The target is a diguanylate cyclase from Mycolicibacterium.

Target sequence: MTLLHGLTALPVLEWMDVPVLGLARDGTIVFANWAFADMLGHTPELVLTLTYPEIFGPVTDGRSPIAAMQDNADHVVQLAHLDGTAVQAKVGGTLVVAEDELALTSFDDITEQFWVEEL

Starting nanobody, numbered sequentially along the chain: QVQLQESGGGLVQPGGSLRLSCAASGSISSFNAVGWYRQDPGKGRELVALITNGGETRYAGSVKGRFTISRDNAKNTVYLEMSSLKPEDTAVYYCNARKRVSLLKLVDFWGQGTQVTVSS

Every structure and every effect on binding described here comes from computer modelling of the interface, not from measurement.

## Trial 1: Positions 52, 103 and 106

Q: What happens when the binder takes Thr52Glu in CDR2, with Leu103Phe and Leu106Tyr in CDR3?

A: Computed binding goes down sharply, and the variant has no reliable placement. In the parent sequence, Thr52 hydrogen-bonds to target Glu45 and packs against Glu45 and Leu46, while Leu103 rests on target Leu10. A glutamate beside Glu45 could cause repulsion, but the three substitutions cannot be separated.

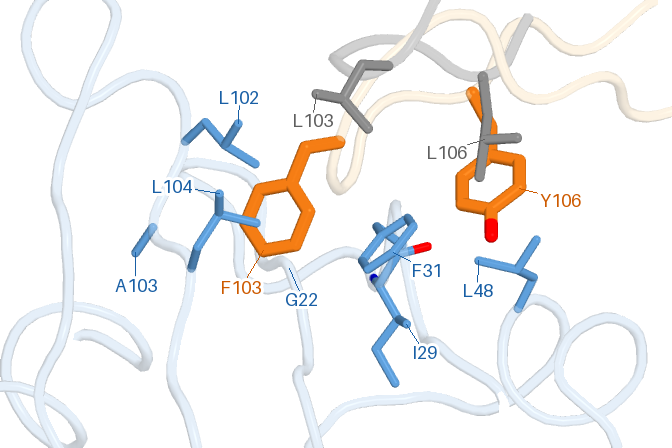
Leu103Phe and Leu106Tyr, overlaid on the parent pose near target Ile29, Leu48 and Leu102, with old side chains gray, new ones orange and target residues blue. Only one of the repeated predictions is pictured each time, with dashes for its possible hydrogen bonds; the text goes by what most predictions agree on, which may be fewer bonds.

## Trial 2: Positions 31, 53 and 56

Q: How does the binder respond to Phe31Leu in CDR1, with Asn53Ser and Glu56Asp in CDR2?

A: Predicted affinity is essentially unchanged, so the parent sequence stays. Position 31 makes no lasting contact either way. Ser53 hydrogen-bonds to target Glu45, which Asn53 only grazed. The shorter Asp56 keeps the hydrogen bond to target Thr43 but no longer packs against it, so small gains and losses may cancel.

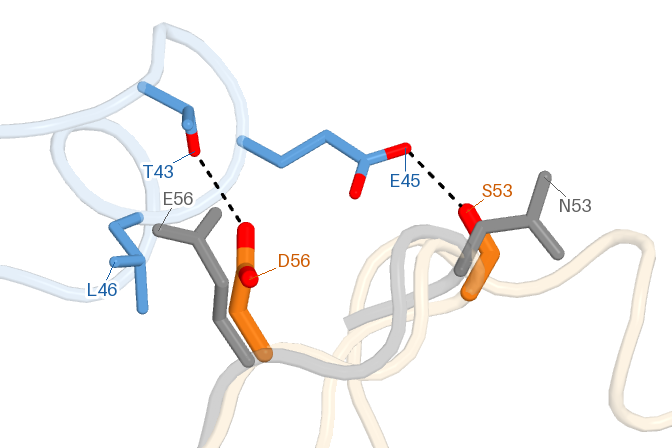
Glu56Asp and Asn53Ser beside target Thr43, Glu45 and Leu46.

## Trial 3: Positions 50, 52 and 56

Q: What do Leu50Tyr, Thr52Ser and Glu56Leu do together in the binder's CDR2?

A: The variant is predicted to bind far more weakly, and its pose is uncertain. Leucine cannot make Glu56's hydrogen bond to target Thr43, serine offers target Leu46 less surface, and tyrosine adds bulk where Leu50 met target Thr49. Any of these could contribute.

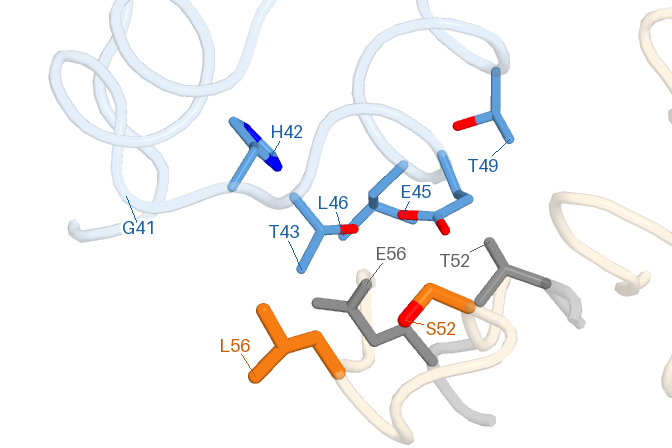
Glu56Leu and Thr52Ser near target Thr43, Glu45 and Leu46.

## Trial 4: Positions 100, 104 and 106

Q: How does the binder fare with Arg100Val, Leu104Glu and Leu106Met in CDR3?

A: Predicted affinity decreases steeply, with no dependable pose. Valine's side chain cannot replace Arg100's hydrogen bond to the backbone of target Val30. Glu104 also puts a charge where leucine packed against target Leu102, plausibly a poor match for that nonpolar surface.

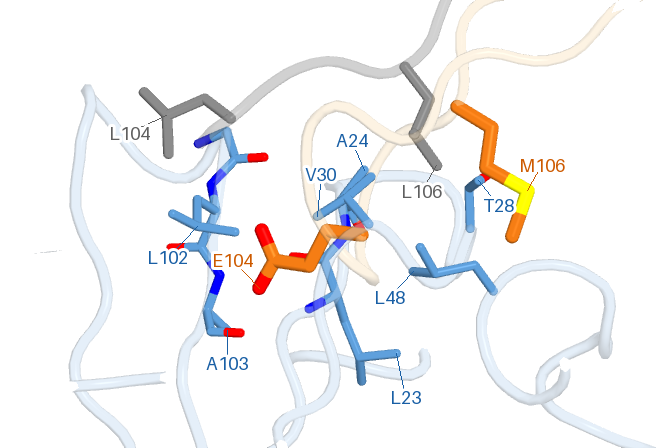
Leu104Glu and Leu106Met, overlaid on the parent pose near target Val30, Leu48 and Leu102.

## Trial 5: Position 50

Q: What does Leu50Phe do alone in the binder's CDR2?

A: Computed binding goes down. Leucine packed against target Thr49, whereas phenylalanine only brushes that residue and the target's own Leu50. The rigid ring apparently suits this spot less well, despite offering more hydrophobic surface.

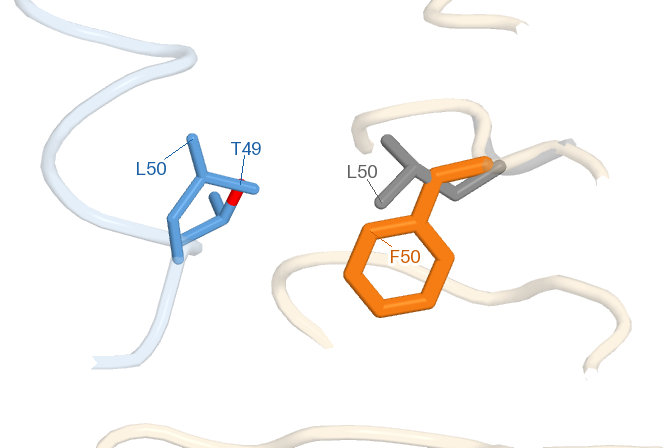
Leu50Phe beside target Thr49 and Leu50, with the old binder overlaid on the new pose.

## Trial 6: Positions 33, 52 and 104

Q: What follows from Ala33Ser, Thr52Val and Leu104Tyr, one in each of the binder's CDRs?

A: Predicted affinity increases, and this becomes the parent sequence. Val52, shaped much like threonine, gives up the hydrogen bond to target Glu45 but still packs against Glu45 and Leu46. Tyr104 spans target Glu101 as well as Leu102, while Ser33, like alanine, just skims target Thr49. The broader packing at 104 may help, though it is not tested alone.

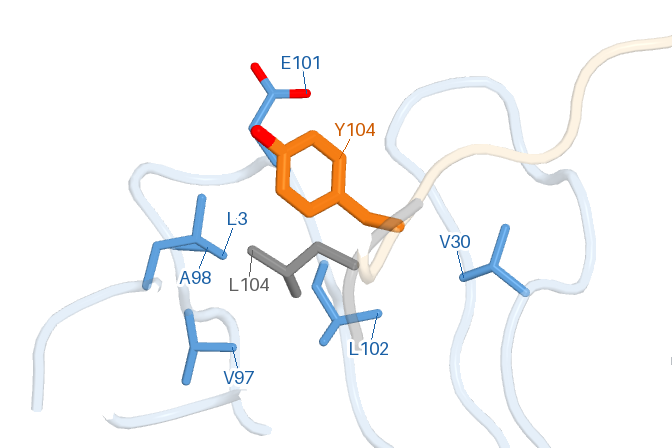
Leu104Tyr near target Val30, Glu101 and Leu102.

## Trial 7: Positions 53, 98 and 103

Q: What is the effect of Asn53Arg in the binder's CDR2, with Arg98Val and Leu103Gln in CDR3?

A: Computed binding goes down a long way, and the model cannot settle on a pose. Valine removes the side chain that hydrogen-bonded to the backbone of target Leu48. Glutamine brings a polar amide to where Leu103 now nestles against target Leu7, Leu10 and Leu102. Both losses could matter.

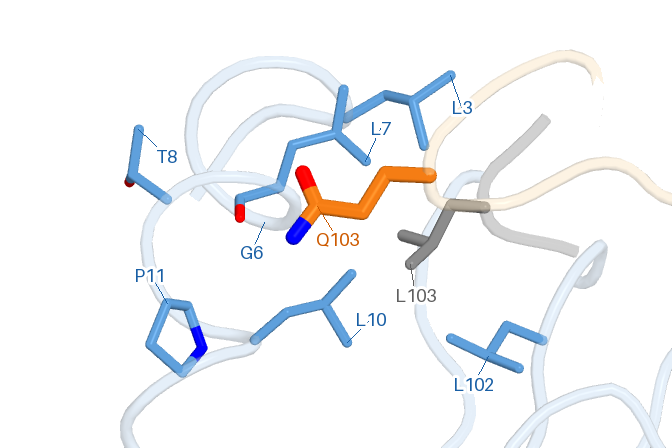
Leu103Gln, overlaid on the parent pose near target Leu7, Leu10 and Leu102.

## Trial 8: Positions 52, 98 and 104

Q: How do Val52Gly, Arg98Tyr and Tyr104Phe affect the binder?

A: It is predicted to bind much more weakly, with no trustworthy placement. Glycine leaves no side chain to pack against target Glu45 and Leu46, and the arginine that reached the target backbone is gone. Phe104 lacks only a hydroxyl, but its share of the loss is unknown.

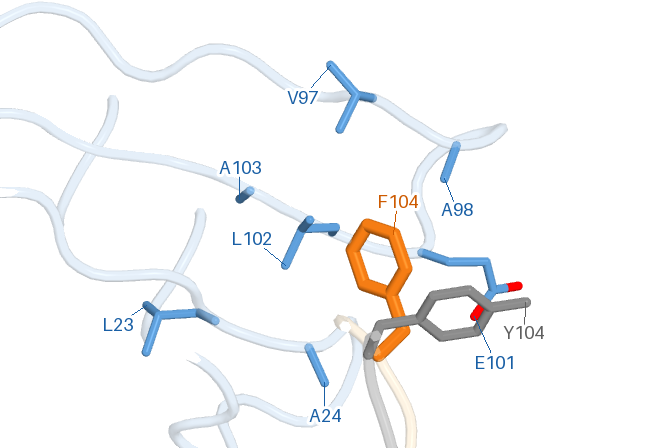
Tyr104Phe, overlaid on the parent pose near target Ala24, Glu101 and Leu102.

## Trial 9: Positions 52, 100 and 104

Q: What if the binder combines Val52Phe, Arg100Met and Tyr104Phe?

A: Predicted affinity decreases greatly, and the pose is unresolved. Phenylalanine may crowd the spot that Val52 fills against target Glu45 and Leu46. Methionine is long like arginine, but its side chain cannot donate the hydrogen bond to the backbone of target Val30.

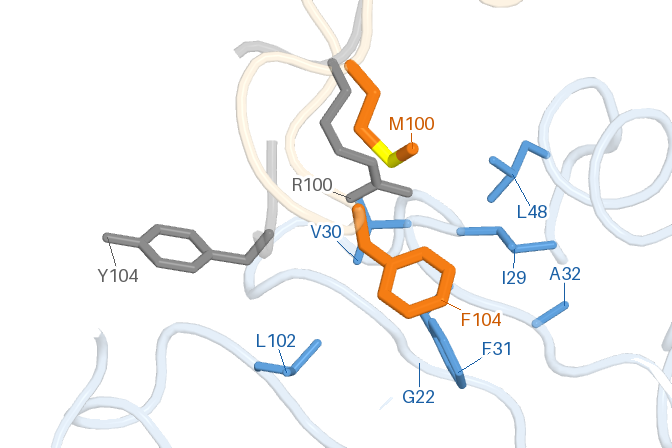
Tyr104Phe and Arg100Met, overlaid on the parent pose near target Val30, Leu48 and Leu102.

## Trial 10: Positions 50, 53 and 100

Q: What comes of giving the binder Leu50Phe, Asn53Ser and Arg100Pro?

A: Computed binding goes down heavily. Phe50 does pack against target Thr49 here, but Pro100 loses hold of the target and may distort CDR3. Binder Glu56 also loses its hydrogen bond to target Thr43, and Arg58 its packing on target Leu46. New contacts from binder Asn32 to target Glu45 and Leu48 apparently do not compensate.

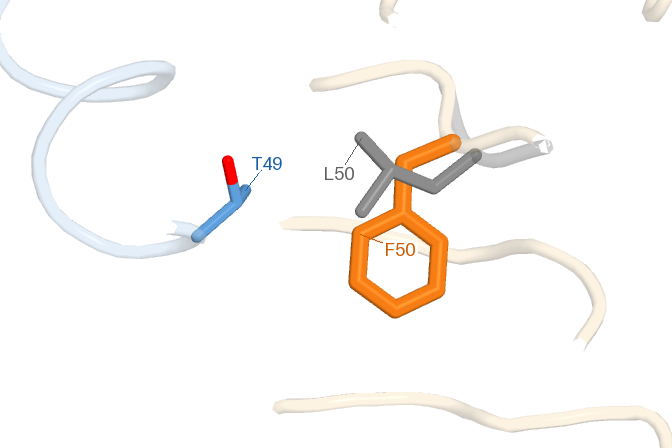
Leu50Phe beside target Thr49.

## Trial 11: Positions 54, 100 and 103

Q: How does the binder take to Gly54Ser in CDR2, with Arg100Lys and Leu103Met in CDR3?

A: Predicted affinity holds about level, and the parent sequence is kept. Lys100 preserves the hydrogen bond to the backbone of target Val30, and Ser54 adds a side-chain hydrogen bond to target Glu45. Met103 keeps target Leu10 but loses Leu7 and Leu102, which may offset that gain.

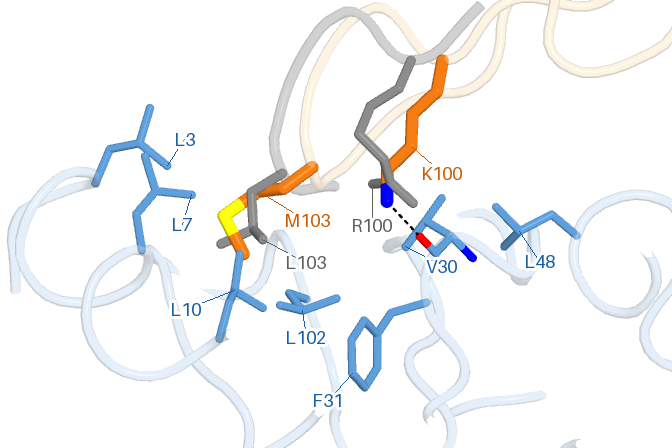
Leu103Met and Arg100Lys near target Leu7, Leu10, Val30 and Leu102.

## Trial 12: Positions 56, 58 and 100

Q: What happens to the binder with Glu56Gln, Arg58Lys and Arg100Asp?

A: It is predicted to bind far more weakly, and no convincing pose emerges. Gln56 removes a negative charge near target Glu45, but Lys58 may not reproduce arginine's bonds to target Thr49 and Glu54. Asp100, unlike lysine, cannot donate a side-chain hydrogen bond to a backbone carbonyl.

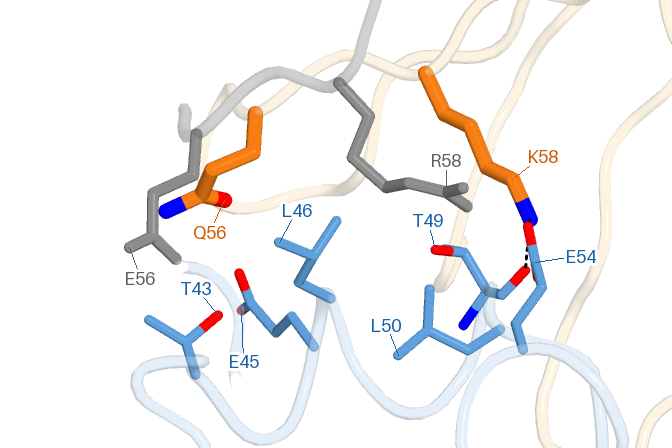
Arg58Lys and Glu56Gln near target Thr43, Glu45, Thr49 and Glu54.

## Trial 13: Position 58

Q: What does Arg58Leu do alone in the binder's CDR2?

A: Computed binding goes up, making this the parent sequence. Arginine hydrogen-bonded to target Thr49 and formed a salt bridge with target Glu54. Leucine instead packs against target His42, Leu46 and Leu82, and the pose shifts.

Binder Tyr37, in the framework, now hydrogen-bonds to target Glu54. Binder Leu50 moves from target Thr49 to Leu46, Ser33 settles against Thr49, and Arg100 lets go of target Val30. The hydrophobic contact and the new seating together seem to outweigh the lost polar bonds.

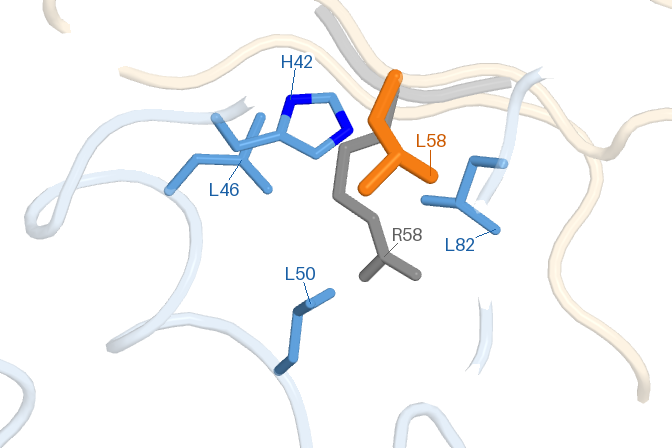
Arg58Leu near target His42, Leu46 and Leu82, with the old binder overlaid on the new pose.

## Trial 14: Positions 54, 103 and 108

Q: What results from Gly54Ser in the binder's CDR2, with Leu103Phe and Asp108Thr in CDR3?

A: The variant is predicted to bind more tightly and takes over as the parent sequence. In the shifted pose, Leu103 packed only against target Val30; the larger Phe103 also reaches Leu7 and Leu10. Ser54 adds its hydroxyl to the backbone hydrogen bond with target Glu45, which the Asn53 backbone now engages too. Position 108 has no stable contact either way. Both the ring and the hydroxyl may help, but neither is isolated.

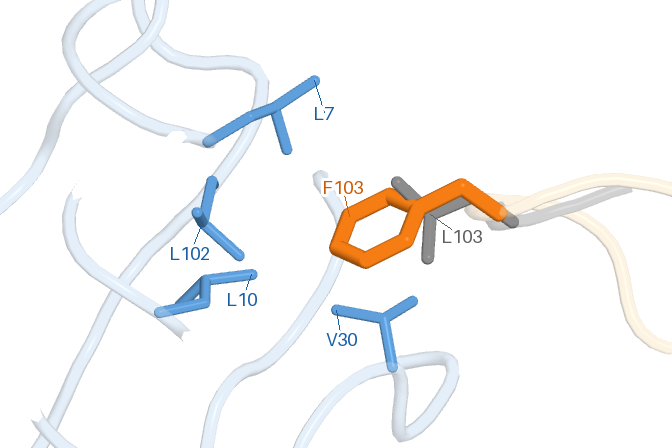
Leu103Phe among target Leu7, Leu10, Val30 and Leu102.

## Trial 15: Positions 33, 53 and 54

Q: How do Ser33Tyr in CDR1 and Asn53Arg and Ser54Lys in CDR2 change the binder?

A: Predicted affinity decreases sharply, leaving the placement in doubt. Positive charges might seem to suit target Glu45, but the parent holds it through short-range hydrogen bonds from Asn53 and Ser54. Long side chains could disturb those, and Tyr33 may be too large beside target Thr49.

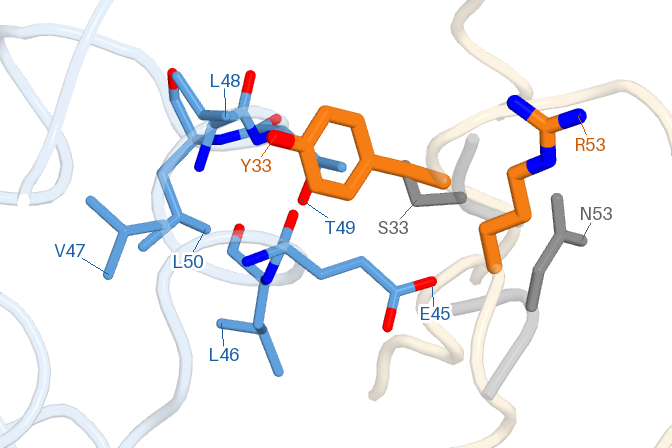
Ser33Tyr and Asn53Arg, overlaid on the parent pose near target Glu45, Leu46 and Thr49.

## Trial 16: Position 52

Q: What is the effect of Val52Tyr alone in the binder's CDR2?

A: Computed binding goes down steeply. Tyrosine packs against target Leu46 and Thr49, abandoning Glu45. Its binder neighbors lose contacts too: Ser33 with Thr49, Leu50 with Leu46, and Asn53 with Glu45. The ring probably wedges apart a region where valine fits closely.

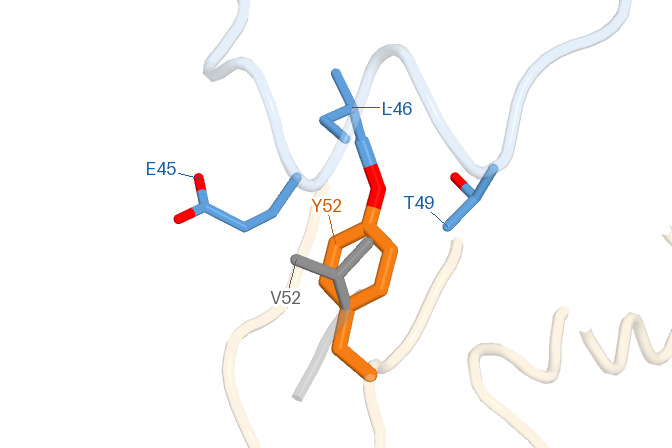
Val52Tyr beside target Glu45, Leu46 and Thr49.

## Trial 17: Position 98

Q: How does the binder fare with Arg98Asn alone in CDR3?

A: It is predicted to bind much more weakly. In the parent sequence, Arg98 hydrogen-bonds to the backbone of target Thr49 and forms a salt bridge with target Glu54. The short, neutral asparagine only grazes Thr49, and binder Leu50 and Phe103 lose some packing. Reach and charge both appear important, consistent with the earlier variants carrying valine or tyrosine here.

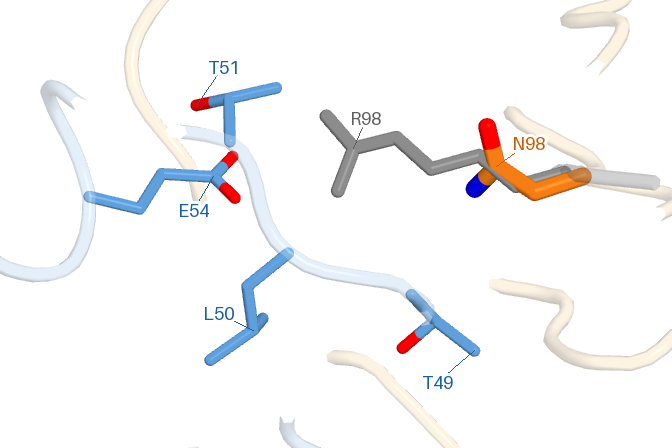
Arg98Asn near target Thr49 and Glu54.

## Trial 18: Position 58

Q: What does Leu58Arg do in the binder's present CDR2?

A: Predicted affinity decreases greatly. Arginine regains its bonds to target Thr49 and Glu54, and the pose shifts again. Packing against target His42 and Leu82 disappears, as does binder Tyr37's hold on target Glu54. As in trial 13, the seating that comes with leucine appears to be worth more than arginine's polar bonds.

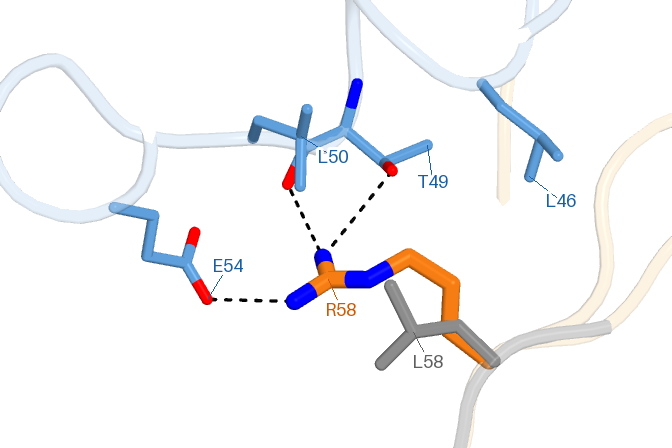
Leu58Arg near target Leu46, Thr49 and Glu54, with the old binder overlaid on the new pose.

## What this target wants from a binder

The best design comes from trial 14 and carries Ala33Ser, Thr52Val, Gly54Ser, Arg58Leu, Leu103Phe, Leu104Tyr and Asp108Thr. It is predicted to bind far more tightly than the starting nanobody, with a confidently modelled interface.

Final sequence: QVQLQESGGGLVQPGGSLRLSCAASGSISSFNSVGWYRQDPGKGRELVALIVNSGETLYAGSVKGRFTISRDNAKNTVYLEMSSLKPEDTAVYYCNARKRVSFYKLVTFWGQGTQVTVSS

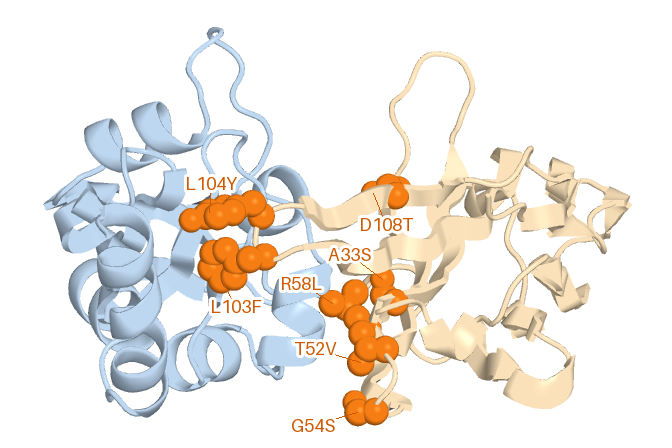
The whole final complex, with the target pale blue, the binder pale orange and the side chains that differ from the start as orange spheres.

In CDR2, the predictions favor compact hydrophobic side chains around target Leu46: Leu50, Val52 and Leu58, the last also reaching target His42 and Leu82. Beside them, binder Asn53 and Ser54 hydrogen-bond to target Glu45, and Glu56 to target His42 and Thr43.

In CDR3, they favor a long, positive side chain at 98, which shares target Glu54 with framework Tyr37, and a long hydrogen-bond donor at 100 for the target backbone. Aromatic rings suit 103, against target Leu7, Leu10 and Val30, and 104, against target Ala24 and Glu101, although the evidence for positions 100, 103 and 104 comes only from combined substitutions.

Single substitutions give the clearest warnings: the predictions disfavor phenylalanine at 50, tyrosine at 52, arginine at 58 and a short, neutral side chain such as asparagine at 98.